# Fitting an antibody to a Streptomyces killer toxin-like domain

How can an antibody grip a surface where tryptophan and proline rings lie among arginines, small polar side chains and exposed backbone? Its loops must cover the nonpolar patches while giving partners to any polar groups they remove from water. That was the problem posed by the strands and loops of this target, a Streptomyces killer toxin-like beta/gamma crystallin domain-containing protein.

Target sequence: MNLTRKLAAGAIAAGLTTVGVLAATPASATVVNSTCNLSSVVTVHYGSPTDHTYCYVWDGGPANEGWMNIQGSTRVCSNSYTGWVRGTSGTTYPFSRNWCTATQGETLNLIHFTGN

Starting antibody Fv: VH: EVQLLESGGGLVQPGGSLRLSCAASGFTFSDYHMSWVRQAPGKGLEWVSSIFKDSDFIYYADSVKGRFTISRDNSKNTLYLQMNSLRAEDTAVYYCARLAGYSENGTGFIDVWGQGTTVTVSS VL: QAVLTQPASLSASPGASASLTCTLRSGLNIGYYWIYWYQQKPGSPPQYLLRYLSDSNKQQGSGVPSRFSGSKDASANAGILLISGLQSEDEADYYCMIYDKNAYVFGGGTKLTVL

Backbone model:
Amino acid sequence: MNLTRKLAAGAIAAGLTTVGVLAATPASATVVNSTCNLSSVVTVHYGSPTDHTYCYVWDGGPANEGWMNIQGSTRVCSNSYTGWVRGTSGTTYPFSRNWCTATQGETLNLIHFTGN
Amino acid sequence: EVQLLESGGGLVQPGGSLRLSCAASGFTFSDYHMSWVRQAPGKGLEWVSSIFKDSDFIYYADSVKGRFTISRDNSKNTLYLQMNSLRAEDTAVYYCARLAGYSENGTGFIDVWGQGTTVTVSS
Amino acid sequence: QAVLTQPASLSASPGASASLTCTLRSGLNIGYYWIYWYQQKPGSPPQYLLRYLSDSNKQQGSGVPSRFSGSKDASANAGILLISGLQSEDEADYYCMIYDKNAYVFGGGTKLTVL
Repeated sequence: MNLTRKLAAGAIAAGLTTVGVLAATPASATVVNSTCNLSSVVTVHYGSPTDHTYCYVWDGGPANEGWMNIQGSTRVCSNSYTGWVRGTSGTTYPFSRNWCTATQGETLNLIHFTGN
Repeated sequence: EVQLLESGGGLVQPGGSLRLSCAASGFTFSDYHMSWVRQAPGKGLEWVSSIFKDSDFIYYADSVKGRFTISRDNSKNTLYLQMNSLRAEDTAVYYCARLAGYSENGTGFIDVWGQGTTVTVSS
Repeated sequence: QAVLTQPASLSASPGASASLTCTLRSGLNIGYYWIYWYQQKPGSPPQYLLRYLSDSNKQQGSGVPSRFSGSKDASANAGILLISGLQSEDEADYYCMIYDKNAYVFGGGTKLTVL
């Protein structure tokens, strides 16, 4: 469940407006897109023949999922995180420390972290 | 020198059980995912099961799912295959296999094979 | 589900080349798969030879002679193991393998005879 992200408050009215308002459910909570040159990162590769990447990090918090829409995926790699990505077929593809799992061209729609 | 040594094969009746073991040496066993692969007499290779280094992901071929259980004990450098409800078609040489870790250009693959242990299931 | 098809046998003369094919079933694209090749001699376990995704993504197994090489034929949806300069010790069974949806899938194997 990644619904624990709080909405950033909108306008500050007279008085205060940022107090405890969950103005929007965060779509990706604590799982965010990042640069790929990190010591703790999950890298999703896609495309052929040119290799493209999307990279994800997680802060270890309870919101451990992020949505994605990565077509033509080739592999998911991790240097430190454990978890899985899910294809539109329903197949989950694990990632673990210093490991890559091939994804065979499937469109990926979810990343799920289990450890860091 | 990397070595994988299987044991526990033998003759068993249909419906019986066996437990295979694979002793690993010459590498850090807990850093590697592992598999079992079998080969029926005069036939090709068939993947049976894989287990990740922390036992957090386990996969089985459909032909053995529900009957076989893969496990490992990293403190003993040993891989196991518990085989229950054995059938004649389970007759094969069973190989212990190490899955090479891989950086960013692929997935794990079998890089080291044991010598195999023979399982015969017959009346 | 993935299926790899290999011819059951192939013969070639010493010094010649052998081209061993590994065809992935229609509906799957060989371009997305690493193809792994294994050699097995009678009475012995298989040994890893090489893997191939593309010319820029390939790897020769340790100690495997350079006369073994991998490629693909995209129009045939197939992986290829090329053995040049055939020697009598190359007589063996050859298996291709892929990783597909958390499973390893082997081809049926090709018996190579060097005559």

HC and LC mark the antibody's heavy and light chains, and numbering is sequential along each chain. All structures and binding outcomes were computed predictions, and none was measured. Each design was compared with the parent sequence, the best one found up to that point.

## HC A100V

HC Ala100, in CDR-H3, only grazed target Trp99. The modeled complex suggested that mutating it to valine did not change binding. Valine remained just as marginal to Trp99, so its extra methyl groups probably buried little surface. Alanine was retained.

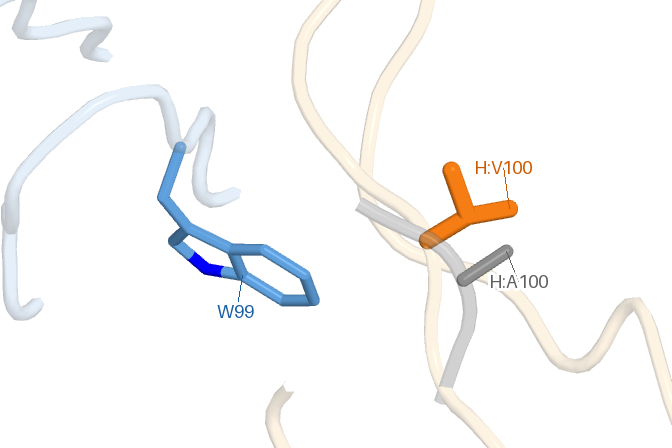
HC A100V beside target Trp99, with the old side chain in gray, the new one in orange and the target in blue. Only one of the repeated predictions is pictured each time, with dashes for its possible hydrogen bonds; the text follows the consensus of the predictions, so the two can differ.

## LC K101F

LC Lys101, in CDR-L3, lay against target Thr91, formed a backbone hydrogen bond to Gln104 and made a salt bridge with Glu106. By the model's reckoning, the phenylalanine variant was about as good a binder as the parent sequence.

The ring rested on target Thr91 and Gln104, and the backbone bond survived, but the salt bridge was gone. Elsewhere, new packing on target Arg75 and Ser48 came with the loss of HC Asp54's salt bridge to target Arg97 and LC Tyr99's bond to target Gln104. Gains and losses may have canceled, and lysine stayed.

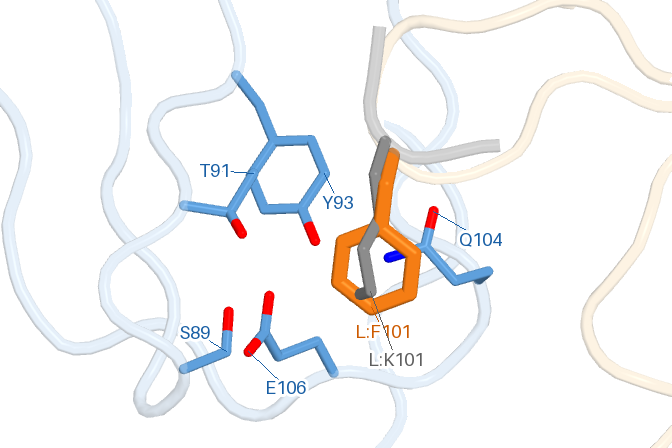
LC K101F with target Thr91, Gln104 and Glu106.

## HC Y102W

HC Tyr102, in CDR-H3, leaned on target Cys100. Replacing it with tryptophan was expected to leave the strength of the complex unchanged. The larger ring reached target Asn98 and Trp99 as well, but broader contact apparently brought no net benefit, and the mutation was dropped.

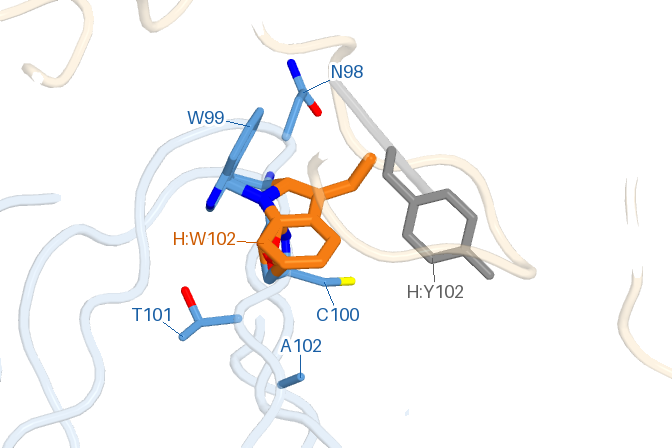
HC Y102W with target Asn98, Trp99 and Cys100.

## HC K53R

HC Lys53, in CDR-H2, donated a hydrogen bond to the backbone of target Arg97. With arginine in its place, the predicted interface was more stable.

Arginine kept the bond and also packed against Arg97, although this brought like charges close. Flat guanidinium groups spread their charge and can associate with one another, so the added contact plausibly outweighed the repulsion. This design became the parent sequence.

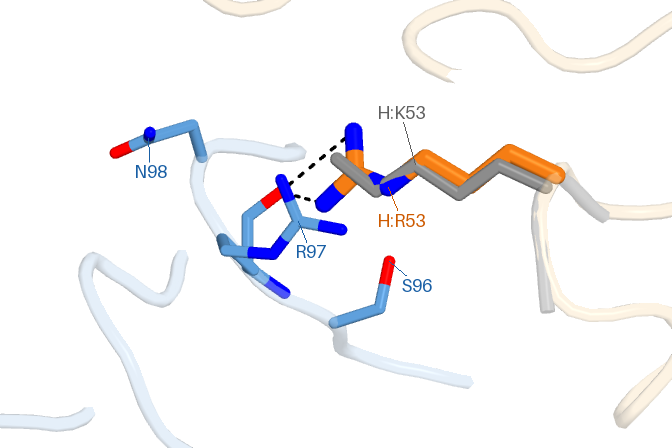
HC K53R with target Ser96, Arg97 and Asn98.

## HC Y102W on the K53R background

In the new parent sequence, HC Tyr102 touched target Cys77, Asn98, Trp99 and Cys100. Trying tryptophan here produced roughly equivalent predicted binding.

This time the ring held no consistent target contact, and LC Tyr32 lost touch with target Gly72. Since neither gaining nor losing contacts had mattered, HC position 102 probably contributed little. Tyrosine remained.

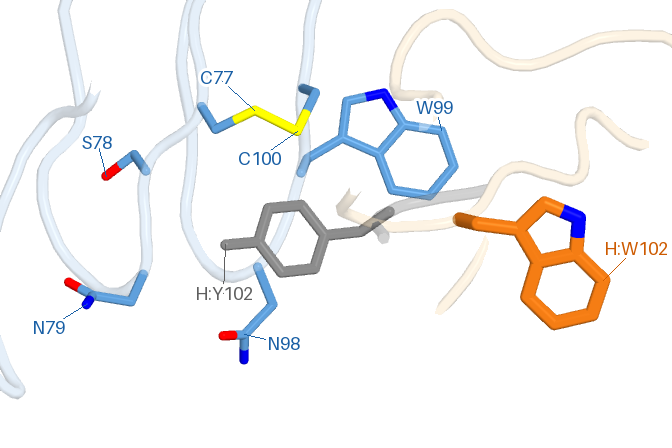
HC Y102W with target Cys77, Asn98, Trp99 and Cys100.

## HC G108F

HC Gly108, in CDR-H3, made only glancing contact with target Trp99 and Cys100. Modeling suggested that phenylalanine here loosened binding relative to the parent sequence.

The ring did lie against target Trp99, Cys100 and Thr101, so lost contact was not the explanation. Glycine permits close approaches and backbone angles that other residues resist, and the loop may have needed that freedom. The mutation was discarded.

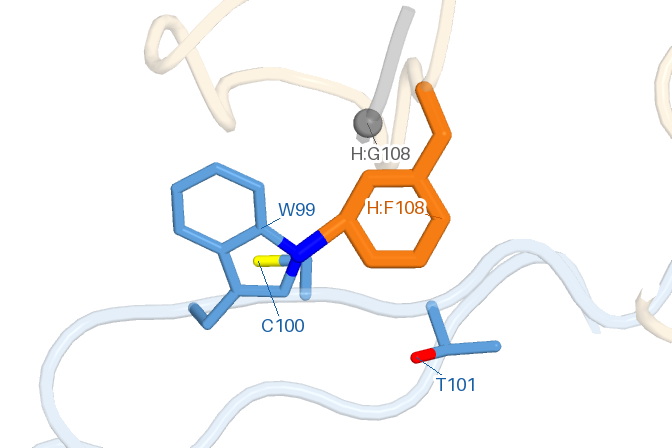
HC G108F with target Trp99, Cys100 and Thr101.

## HC H33Y

HC His33, in CDR-H1, sat against target Trp99. The model judged the tyrosine variant a weaker binder than the parent sequence.

Tyrosine still touched Trp99 and added a hydrogen bond to target Ser96, but HC Phe52 lost its own contact with Trp99. The longer side chain may have crowded the aromatic cluster, costing more than the new bond returned. Histidine was kept.

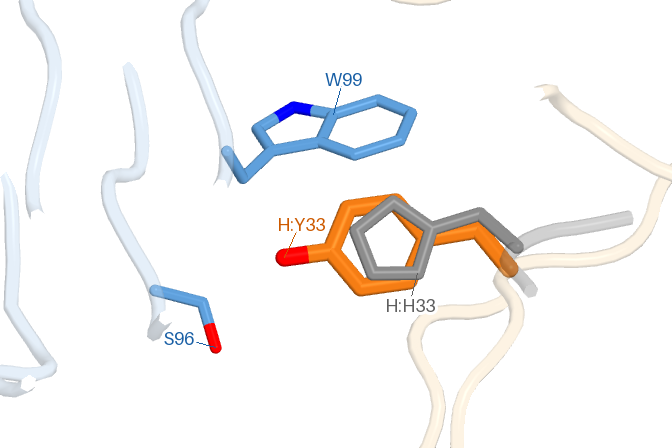
HC H33Y with target Ser96 and Trp99.

## LC D100Q

LC Asp100, in CDR-L3, scarcely reached target Gln104. Mutation to glutamine was expected to leave the complex about as strong as before. Glutamine was equally peripheral, and removing the negative charge seemed to make little difference. The parent sequence stood.

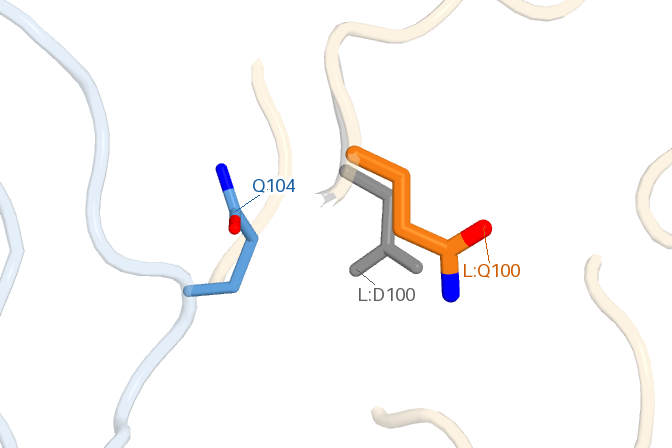
LC D100Q beside target Gln104.

## LC N102E

LC Asn102, in CDR-L3, hydrogen-bonded to the backbone of target Thr92. After mutation to glutamate, the modeled interface was far less stable.

Glutamate only brushed Thr92, and the salt bridge from HC Asp54 to target Arg97 also disappeared. LC K101F had lost that bridge without a net penalty, which made the missing hydrogen bond the likelier cause. Asparagine's amide can donate to a backbone carbonyl, whereas the longer, charged glutamate cannot. Asparagine stayed.

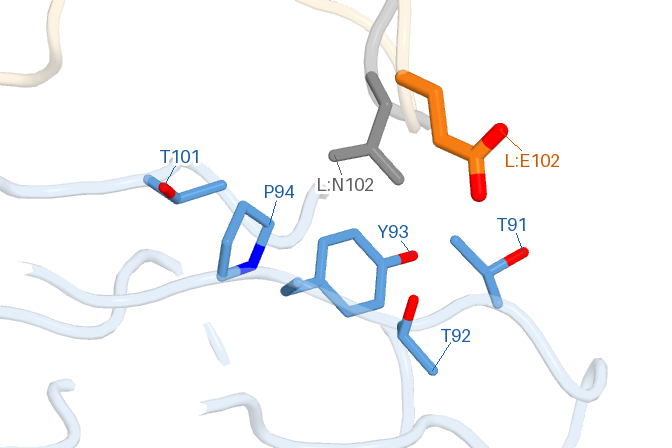
LC N102E with target Thr91, Thr92, Tyr93 and Pro94.

## LC D100H

This design returned to LC Asp100, on the fringe of target Gln104, and substituted histidine. The mutation produced tighter predicted binding than the parent sequence.

Histidine hardly touched Gln104 either, so the contacts did not explain the gain. Charge removal alone seemed insufficient, because glutamine had not helped; an effect of the ring on the loop's shape was one possibility. The mutation joined HC K53R in the parent sequence.

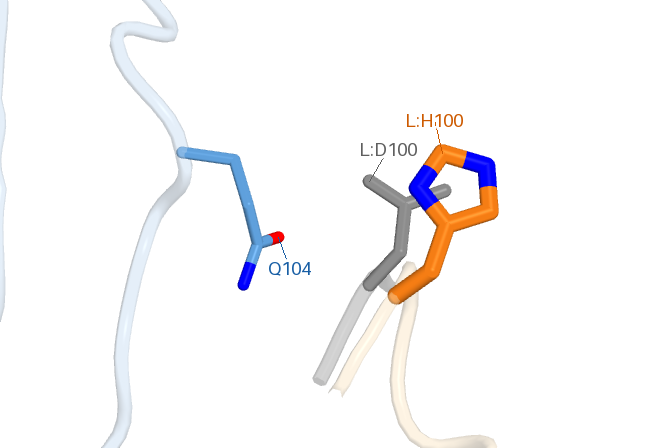
LC D100H beside target Gln104.

## HC F57S

HC Phe57, in CDR-H2, covered target Thr82, Gly83, Trp84 and Pro94. The modeled complex indicated that serine here greatly loosened binding.

Only a faint contact with Pro94 remained. Tryptophan and proline offer broad nonpolar faces to an aromatic ring, and a small hydroxyl side chain presumably left them uncovered. Phenylalanine was retained.

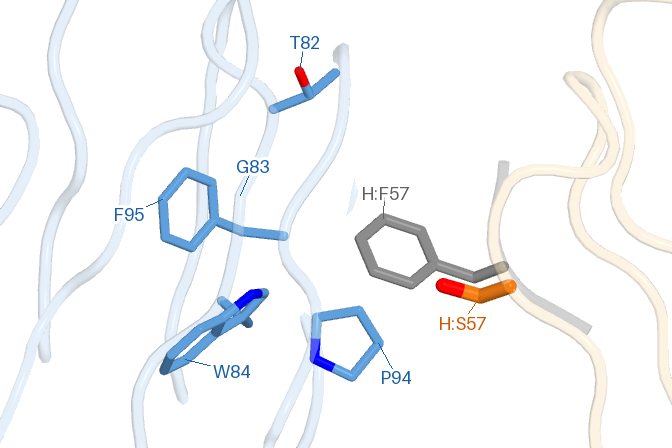
HC F57S with target Thr82, Gly83, Trp84 and Pro94.

## LC Y99V

LC Tyr99, in CDR-L3, rested on target Thr101 and Ala102 and made a backbone hydrogen bond to Gln104. By the model's estimate, the valine variant was a stronger binder than the parent sequence.

Valine kept only the Ala102 contact, but the wider interface shifted. HC Arg53 gained a hydrogen bond to target Ser96, HC Leu99 met target Trp99, and the backbone of HC Gly106 bonded to target Arg75. Meanwhile, HC Asp54 lost its salt bridge, HC Phe57 left target Thr82, and LC Tyr32 left target Thr74. The smaller side chain may have let the heavy-chain loops settle more favorably. This design became the parent sequence.

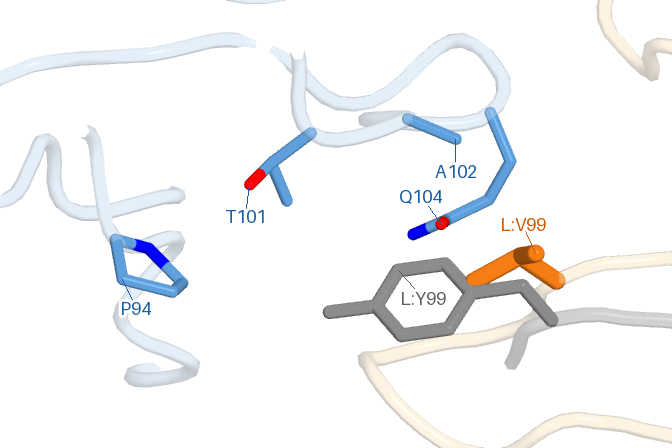
LC Y99V with target Thr101, Ala102 and Gln104.

## HC H33M

HC His33, still against target Trp99, was next changed to methionine. The computed interface was about as stable as before.

Methionine preserved the Trp99 contact, while HC Tyr102 picked up target Cys100 and HC Thr107 lost target Thr101. A flexible chain could perhaps fit where the rigid tyrosine had disturbed its neighbor. The mutation was not carried forward.

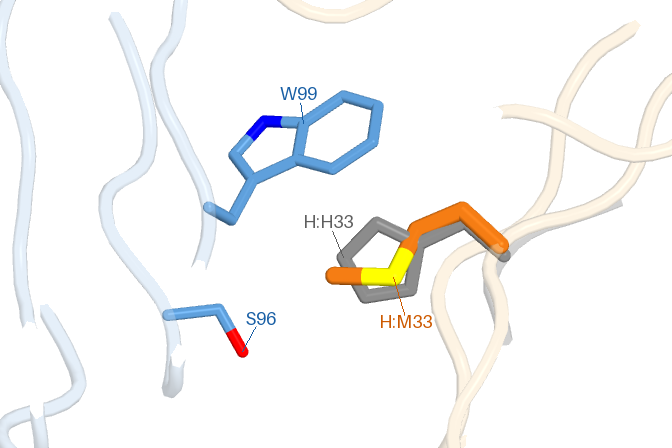
HC H33M with target Ser96 and Trp99.

## LC Y32W

LC Tyr32, in CDR-L1, lay across target loop residues Ser48, Gly72, Gln104 and Gly105. Tryptophan gave predicted binding comparable to that of the parent sequence.

The new ring traded Ser48 for target Thr74. Hydrogen bonds from HC Arg53 to target Ser96 and from LC Gly31 to target Ser48 were lost, as was HC Thr107's contact with target Thr101. The larger aromatic surface may merely have offset those losses, and tyrosine stayed.

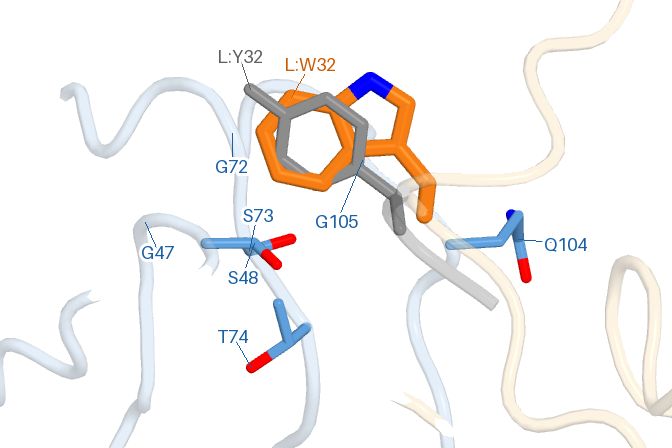
LC Y32W with target Ser48, Gly72, Thr74, Gln104 and Gly105.

## The resulting antibody and what the target favored

The best design carried HC K53R, LC D100H and LC Y99V. It was predicted to bind far better than the starting antibody, and its interface was modeled with confidence.

Final sequence: VH: EVQLLESGGGLVQPGGSLRLSCAASGFTFSDYHMSWVRQAPGKGLEWVSSIFRDSDFIYYADSVKGRFTISRDNSKNTLYLQMNSLRAEDTAVYYCARLAGYSENGTGFIDVWGQGTTVTVSS VL: QAVLTQPASLSASPGASASLTCTLRSGLNIGYYWIYWYQQKPGSPPQYLLRYLSDSNKQQGSGVPSRFSGSKDASANAGILLISGLQSEDEADYYCMIVHKNAYVFGGGTKLTVL

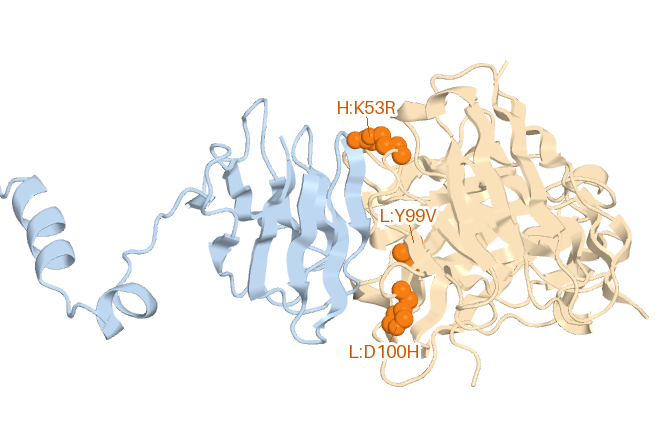
The whole final complex, with the target in pale blue, the antibody in pale orange and side chains that differ from the start as orange spheres.

The predictions favored nonpolar cover for target Trp84, Pro94 and Trp99. The clearest case was the aromatic ring of HC Phe57, accompanied by the untested HC Phe52, Tyr59 and Leu99, with histidine or methionine at HC position 33. They also favored hydrogen-bond donors facing the target's backbone: arginine at HC position 53 for Arg97, and asparagine at LC position 102 for Thr92. In CDR-L3, compact valine at position 99 and histidine at position 100 were preferred, probably for indirect reasons, while tyrosine or tryptophan served at LC position 32.

The changes to avoid, according to the predictions, were a small polar residue at HC position 57, glutamate at LC position 102, tyrosine at HC position 33 and a bulky ring in place of HC Gly108. Around target Trp99, extra bulk never improved predicted binding, even when it added contacts.